The starting design is a minibinder of 66 residues aimed at phosphopantetheine adenylyltransferase from Clostridia. It meets the target with three helices and the loop joining the last two. Every structure and every effect on binding described here is computed, not measured in an experiment.

Target sequence: MKVILPGSYDPITLGHLELIKRASSLYDEVFVTIFINPEKNYRFSLADRVKMISLATEELPNVVVDSSDGYVVDYMREKGIDKIIKGYRNAVDLEYERRQASFNLERGGYETELWRADDAFKDVSSTKARGYIASGENLEEILPEKVISFLNNH

Starting binder sequence: QLSPEEEEERARRGLAAYDRFLELYKASGGRATPALRAFYRRFLREFGDLDQFDNFMMYQLLKASQ

Predicted starting complex, target first:
Amino acid sequence: MKVILPGSYDPITLGHLELIKRASSLYDEVFVTIFINPEKNYRFSLADRVKMISLATEELPNVVVDSSDGYVVDYMREKGIDKIIKGYRNAVDLEYERRQASFNLERGGYETELWRADDAFKDVSSTKARGYIASGENLEEILPEKVISFLNNH
Amino acid sequence: QLSPEEEEERARRGLAAYDRFLELYKASGGRATPALRAFYRRFLREFGDLDQFDNFMMYQLLKASQ
Repeated sequence: MKVILPGSYDPITLGHLELIKRASSLYDEVFVTIFINPEKNYRFSLADRVKMISLATEELPNVVVDSSDGYVVDYMREKGIDKIIKGYRNAVDLEYERRQASFNLERGGYETELWRADDAFKDVSSTKARGYIASGENLEEILPEKVISFLNNH
Repeated sequence: QLSPEEEEERARRGLAAYDRFLELYKASGGRATPALRAFYRRFLREFGDLDQFDNFMMYQLLKASQ
């Protein structure tokens, strides 16, 4: 069974990595795919976001890092991906993800499985990571080590 | 820097705005009208930094309905 964890990953965090590791342990192949949105302002370039995910997951042999300018359901059909996995940290996250899950089911017939974030990471987000990067504080609490090394060298 | 309560309130306002986007999208018959695109741009300015809105679905709806 193949699964996908779509997202912006701006940047990938320890919260994302925990979910990716869970998926890697349960499924044959795990796609971590950035779907391109040219209307949105990102802190990091697409190339850098892809690179940071690749570094964070390089020890996970069944993880495929990718980007796409196509529709999620078309990408899943092309790759033979069976379902979407999304994480949630709190009730508001869950409500957003339920709405997205319903829409993806209606449009493409694909199921979304919603995974509760480990309590250790319930306050971890890319939004907070971008703030910590700007201040230079406490990066080890929120970012994978290899991502921190990448940011320090670029 | 927002307090935890302010962060939750802002996220709830984002959820309400997302619901409003879906209502407007359905009311237009699934068409990406100029008004709906303007709504999306304002949405991104106010809520685009929230992880929930890192999802591309709203953009893909607008792209598909051209």

The binder's first helix lies along the target helix bearing Tyr96 and Arg99, and its second meets the target loop from Asn37 to Lys40. The binder's loop reaches target Ser126, Thr127 and Arg130, while its third helix runs past target Phe35, Tyr71, Gln100 and Phe103. Each variant is made from the running best and compared with it, and mutations always refer to the binder.

If R41E and D54L were made, would binding suffer? Yes, it is predicted to suffer greatly. Binder Arg41 loses its salt bridge to target Glu39, and the new glutamate finds no steady partner, perhaps because like charges repel. Leu54 trades the aspartate's bonds with target Ser8 and Lys40 for packing on Tyr96, and the pose shifts. This variant alone cannot divide the blame.

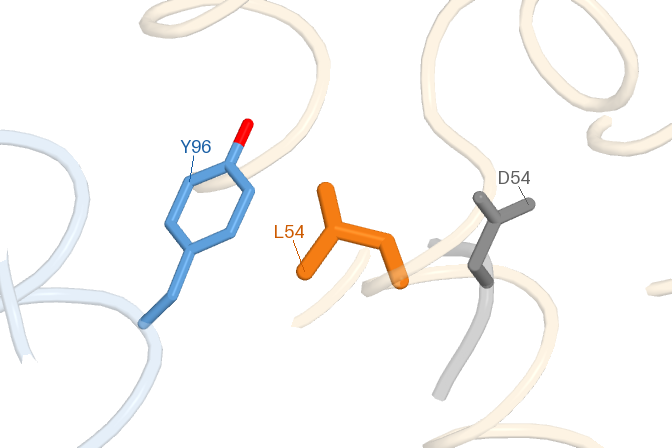
D54L near target Tyr96, with the old binder laid onto the new pose, the old side chain gray, the new one orange and target residues blue. Dashes in these pictures mark polar contacts in a single prediction; the discussion ignores those that don't recur across predictions.

Do L15S and D51F reduce binding? Yes, the prediction is that they do. Ser15 hydrogen-bonds to target Arg99 but gives up the leucine's packing on Glu95, Tyr96 and Arg99. Phe51 replaces none of the aspartate's polar links to target Arg89, Ser126 and Thr127. Either loss could matter.

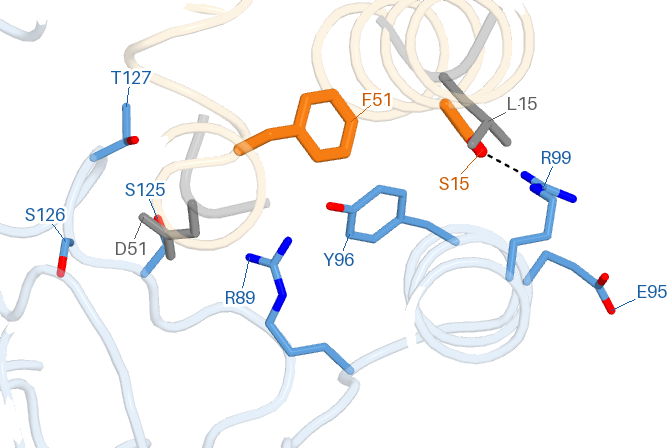
D51F and L15S, with target residues including Arg89, Tyr96, Arg99 and Thr127.

How does a variant with D49Q and Q52L compare with the running best? It probably matches it in the model. Residue 49 holds target Thr127 and Arg130 through its backbone, which glutamine does too. Leu52 exchanges a hydrogen bond to target Asp93 for packing on Val92, Asp93 and Tyr96, apparently an even trade.

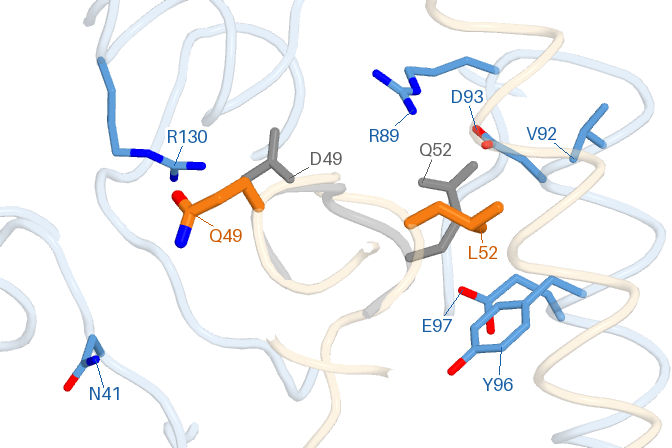
Q52L and D49Q, with target residues including Val92, Asp93, Tyr96 and Arg130.

Is it true that R12E and Y18W would leave binding unaffected? No, predicted binding drops. Glu12 only grazes target Val92, where the arginine packs. Trp18 keeps the tyrosine's partners, target Tyr96 and Arg99, but neighboring binder Asp19 stops packing on Arg99. The larger ring seems to buy nothing that offsets these losses.

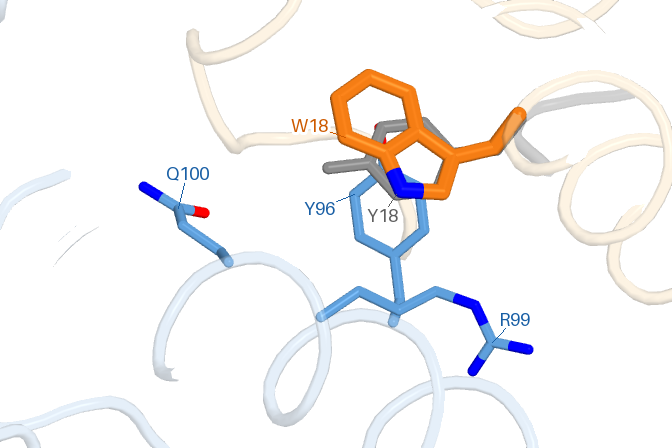
Y18W beside target Tyr96, Arg99 and Gln100.

What is the binding outcome of D49Y with D54L? A predicted improvement. Tyr49 keeps the backbone bond to target Thr127 and adds packing there. Leu54 again leaves Ser8 and Lys40 for the ring of Tyr96, a natural partner for a nonpolar side chain. The pose shifts, and binder Phe53 gains target Gly7 and Phe35. Since D54L is tolerated here, R41E becomes the likelier culprit in the first variant. Both mutations are carried forward.

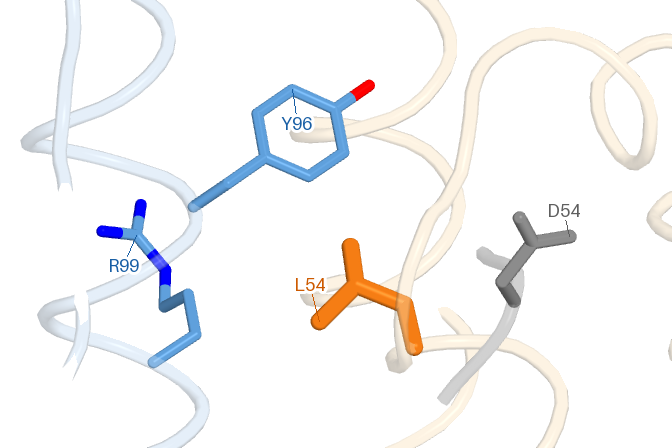
D54L near target Tyr96 and Arg99, with the old binder laid onto the new pose.

Does L61V weaken binding? Yes, in the model it does. Valine still touches target Phe103, but the pose shifts, and binder Glu8 and Arg12 lose target Val92. The shorter side chain may have to draw the binder toward Phe103 at the expense of the far end.

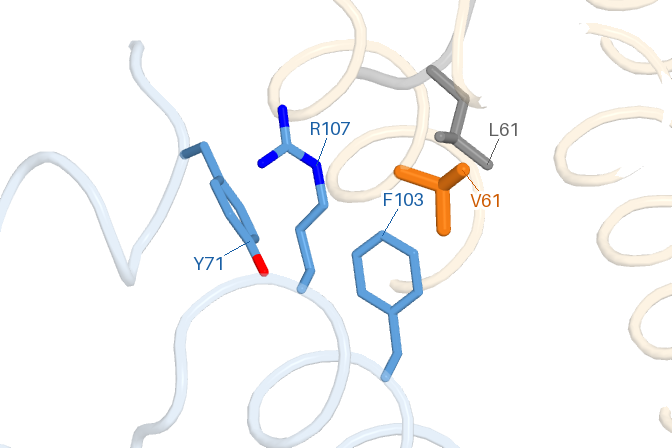
L61V with target Tyr71, Phe103 and Arg107.

If L15Y and F53Y were made, would binding suffer? Yes, the prediction is far worse, and no reliable pose emerges. In the running best, Leu15 lies against target Glu95, Tyr96 and Arg99, and Phe53 nestles among Gly7, Phe35, Val72 and Gln100. Extra bulk or a buried hydroxyl might be the trouble, but there are no new contacts to judge by.

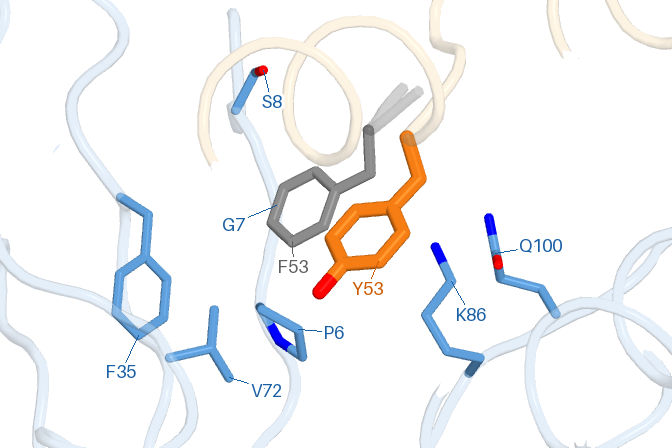
F53Y with target residues including Gly7, Phe35, Val72 and Gln100.

Does F56Q reduce binding? No, predicted binding holds. The phenylalanine packs on target Phe35, Ile36 and Asn37. Glutamine keeps Phe35, reaches Tyr71 and hydrogen-bonds to the backbone of Ile36, so a polar bond can apparently make up for the lost ring.

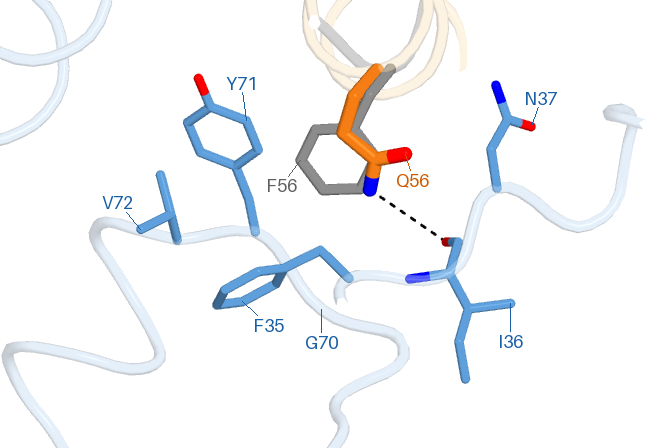
F56Q with target residues including Phe35, Ile36, Asn37 and Tyr71.

How does M57I fare against the running best? It is predicted to outperform it. Both side chains pack on target Gln100 and Phe103, so the local contacts do not explain the gain. The stiffer isoleucine may seat the binder better, since binder Leu50, Asp51 and Gln52 gain hydrogen bonds to target Lys40, Thr127 and Asp93, respectively. M57I is kept.

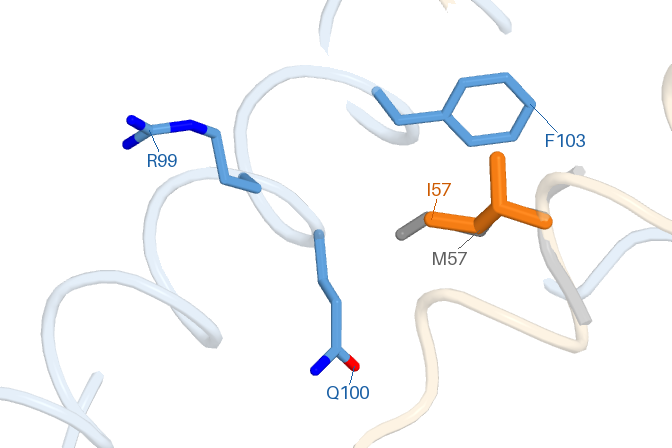
M57I beside target Arg99, Gln100 and Phe103.

Is it true that I57M and Q60F would leave binding unaffected? No, computed binding falls sharply. The restored methionine makes no steady contact this time. Phe60 turns to target Phe103 and Arg107, abandoning the glutamine's packing and hydrogen bonds along Asp69 to Tyr71. Undoing Ile57 probably accounts for part of the drop, and leaving that loop may add to it.

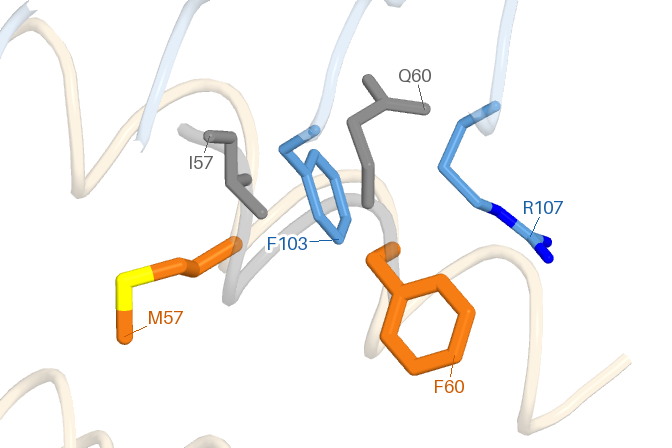
Q60F and I57M near target Phe103 and Arg107, with the old binder laid onto the new pose.

What is the binding outcome of F53M, F56Y and A64Q together? An improvement, according to the model. Met53 keeps the phenylalanine's contacts with target Pro6, Gly7, Phe35 and Gln100. Tyr56 retains packing on Phe35 and Ile36, extends it to Asn37 and Gly70, and hydrogen-bonds to the backbone of Asp69 and Gly70. Gln64 bonds to target Tyr71 and Arg107, where alanine scarcely reaches Tyr71. The added bonds are a plausible cause, though no single mutation can take the credit. All three go forward.

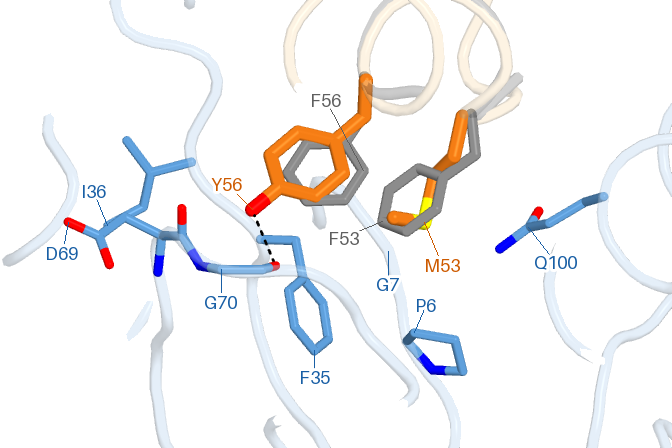
F53M and F56Y, with target residues including Pro6, Phe35, Asp69 and Gly70.

Does D51L weaken binding? Yes, it is predicted to. The aspartate accepts hydrogen bonds from the backbone of target Ser126 and Thr127, bonds to the Thr127 side chain and forms a salt bridge with Arg130. Leucine can do none of this and rests on Tyr96 instead. As with the earlier phenylalanine, a nonpolar group seems ill suited to this site.

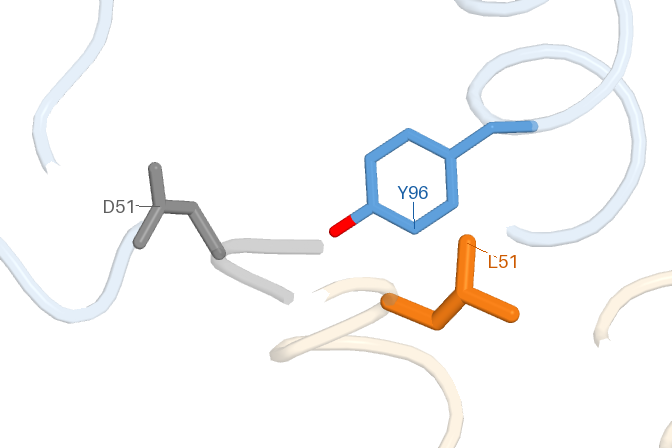
D51L near target Tyr96, with the old binder laid onto the new pose.

If Y59I were made, would binding suffer? Yes, the model shows a large loss. The tyrosine lies across target Asn37, Pro38 and Glu39, whereas isoleucine just brushes Asn37. The pose shifts, and binder Gly48 and Tyr49 lose backbone bonds to target Lys40 and Arg130. The broad ring probably steadies this whole side of the interface.

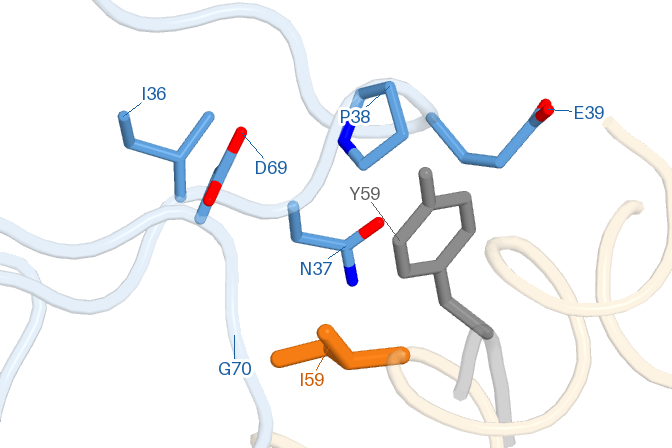
Y59I with target residues including Asn37, Pro38 and Glu39.

Does K26R reduce binding? No, binding is expected to hold. The lysine has no lasting partner, and arginine forms a salt bridge with target Glu106. The bridge brings no clear gain, perhaps because charges at the rim are already well satisfied by water.

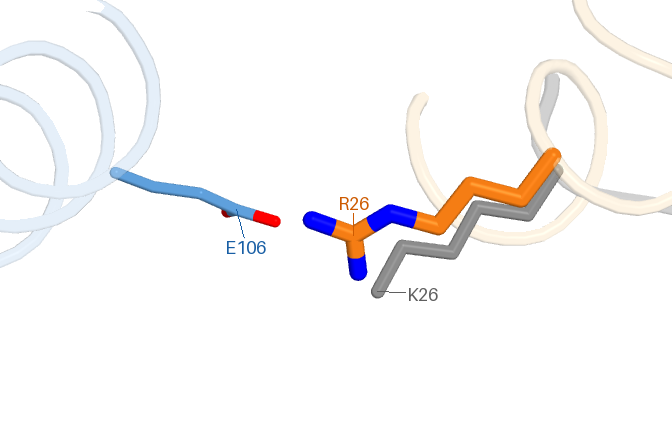
K26R beside target Glu106.

How do K26R and Y49D together compare with the running best? They probably match it in predicted binding. Arg26 now hardly reaches target Glu106. Asp49 loses the tyrosine's packing on Thr127 but keeps the backbone bonds to Thr127 and Arg130. The ring thus looks dispensable, which suggests that Leu54 supplies most of the earlier gain from D49Y with D54L.

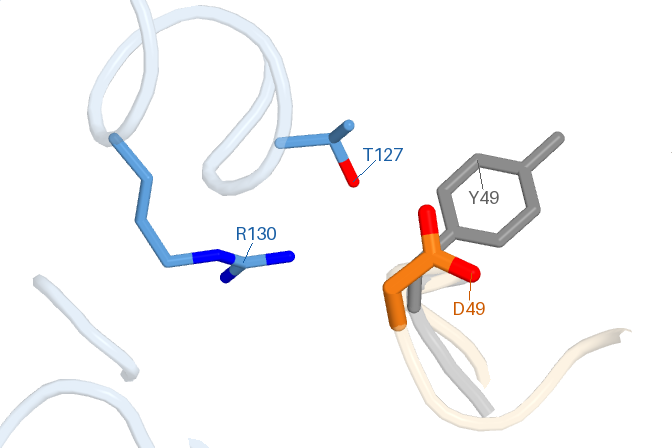
Y49D beside target Thr127 and Arg130.

Is it true that G14V and I57W would leave binding unaffected? No, predicted binding drops steeply. Val14 packs on target Tyr96, which glycine only skims, and Trp57 adds Tyr71, Val72 and Asn104 to the isoleucine's partners. Yet binder Ala11 and Leu15 lose their backbone bonds to Tyr96, and Arg12 leaves Val92. Either larger residue may crowd a fit that is already close.

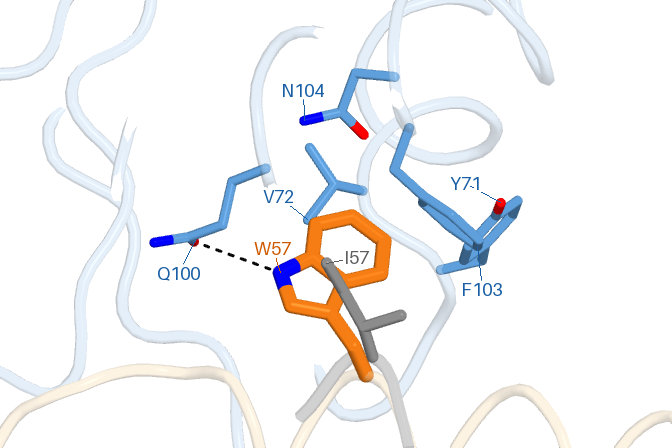
I57W among target Tyr71, Val72, Gln100, Phe103 and Asn104.

What is the binding outcome of L54E? A large predicted reduction. Leucine packs on target Tyr96, Arg99 and Gln100, while glutamate makes only glancing contact with Ser8, Asn37, Lys40 and Tyr96. It does not recover the bonds of the original aspartate either. Nonpolar packing here appears central to the present pose.

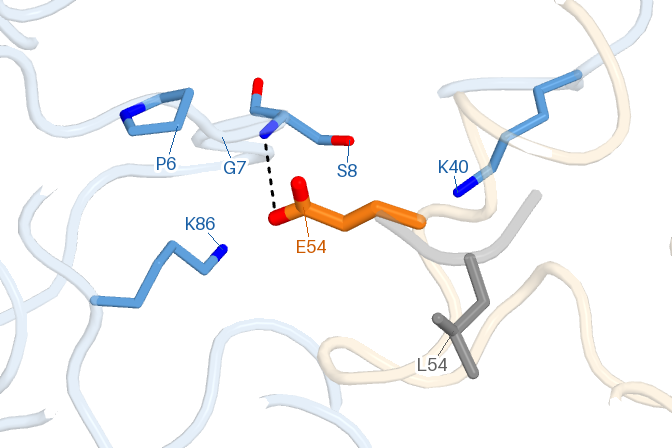
L54E near target residues including Ser8, Lys40 and Lys86, with the old binder laid onto the new pose.

Do K26R, Y49D and Q52D weaken binding? No, it looks unaffected in the model. Arg26 again stays at the fringe of target Glu106, and Asp49 keeps its backbone bonds. Asp52 loses the glutamine's hydrogen bond to target Asp93 but still packs on Tyr96. As with the earlier leucine, that bond seems expendable.

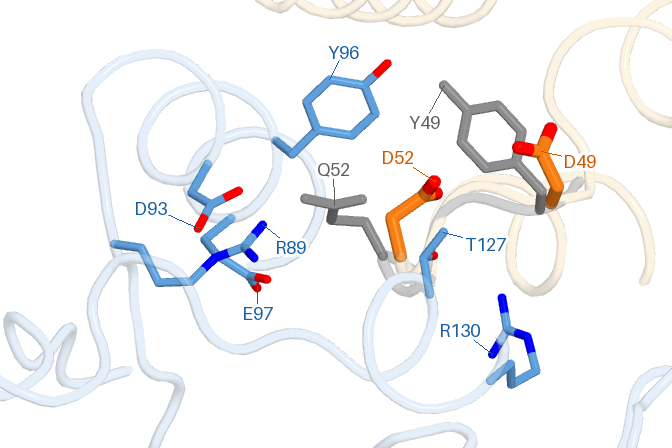
Q52D and Y49D, with target residues including Asp93, Tyr96, Thr127 and Arg130.

If Y56S, I57H and L61W were made, would binding suffer? Yes, the computed loss is severe. Ser56 keeps none of the tyrosine's contacts, probably being too short to bridge target Phe35 and Gly70. His57 still packs on Gln100 and Phe103, and Trp61 adds Arg107 to Phe103, but binder Met53 loses Phe35. The gap at position 56 is the most visible damage, though the other mutations may contribute.

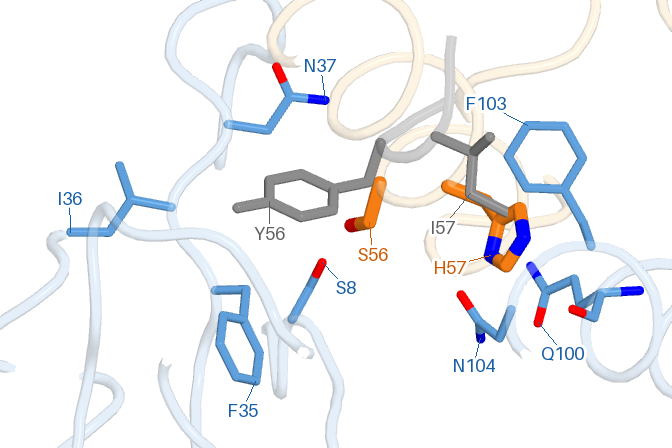
Y56S and I57H, with target residues including Phe35, Ile36, Gln100 and Phe103.

The best design overall carries D49Y, F53M, D54L, F56Y, M57I and A64Q. It is predicted to bind far better than the start, and its modelled interface is confident.

Final binder sequence: QLSPEEEEERARRGLAAYDRFLELYKASGGRATPALRAFYRRFLREFGYLDQMLNYIMYQLLKQSQ

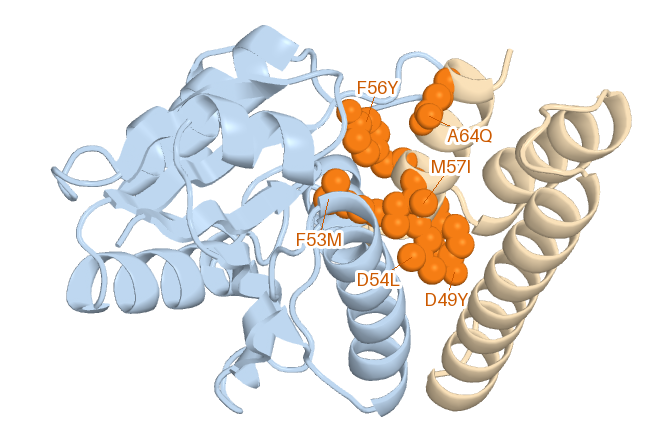
The whole final complex, with the target pale blue, the binder pale orange and the side chains that differ from the start as orange spheres.

For this target, the predictions favor a core of medium-sized nonpolar binder residues: Leu54 against target Tyr96, Arg99 and Gln100, and Ile57 and Leu61 against Phe103. Binder Met53 lies by target Pro6 and Phe35, and Leu15 along Tyr96 and Arg99, although neither is tested alone. Position 59 favors a broad ring over target Asn37 to Glu39.

Around that core, the predictions favor side chains that can hydrogen-bond. Binder Asp51 suits target Ser126, Thr127 and Arg130. Position 56 appears to need enough length to pack on Phe35, and Tyr56, Gln60 and Gln64 together line the target loop from Asp69 to Tyr71. Binder positions 26, 49 and 52 tolerate the changes tried.

The changes to avoid, by these predictions, are a nonpolar residue at 51, an acid at 54, and smaller branched residues at 59 or 61. Less certainly, since they come with other mutations, an acid at 41, serine at 56 and bulkier residues at 14, 15, 53, 57 or 60 also look unfavorable.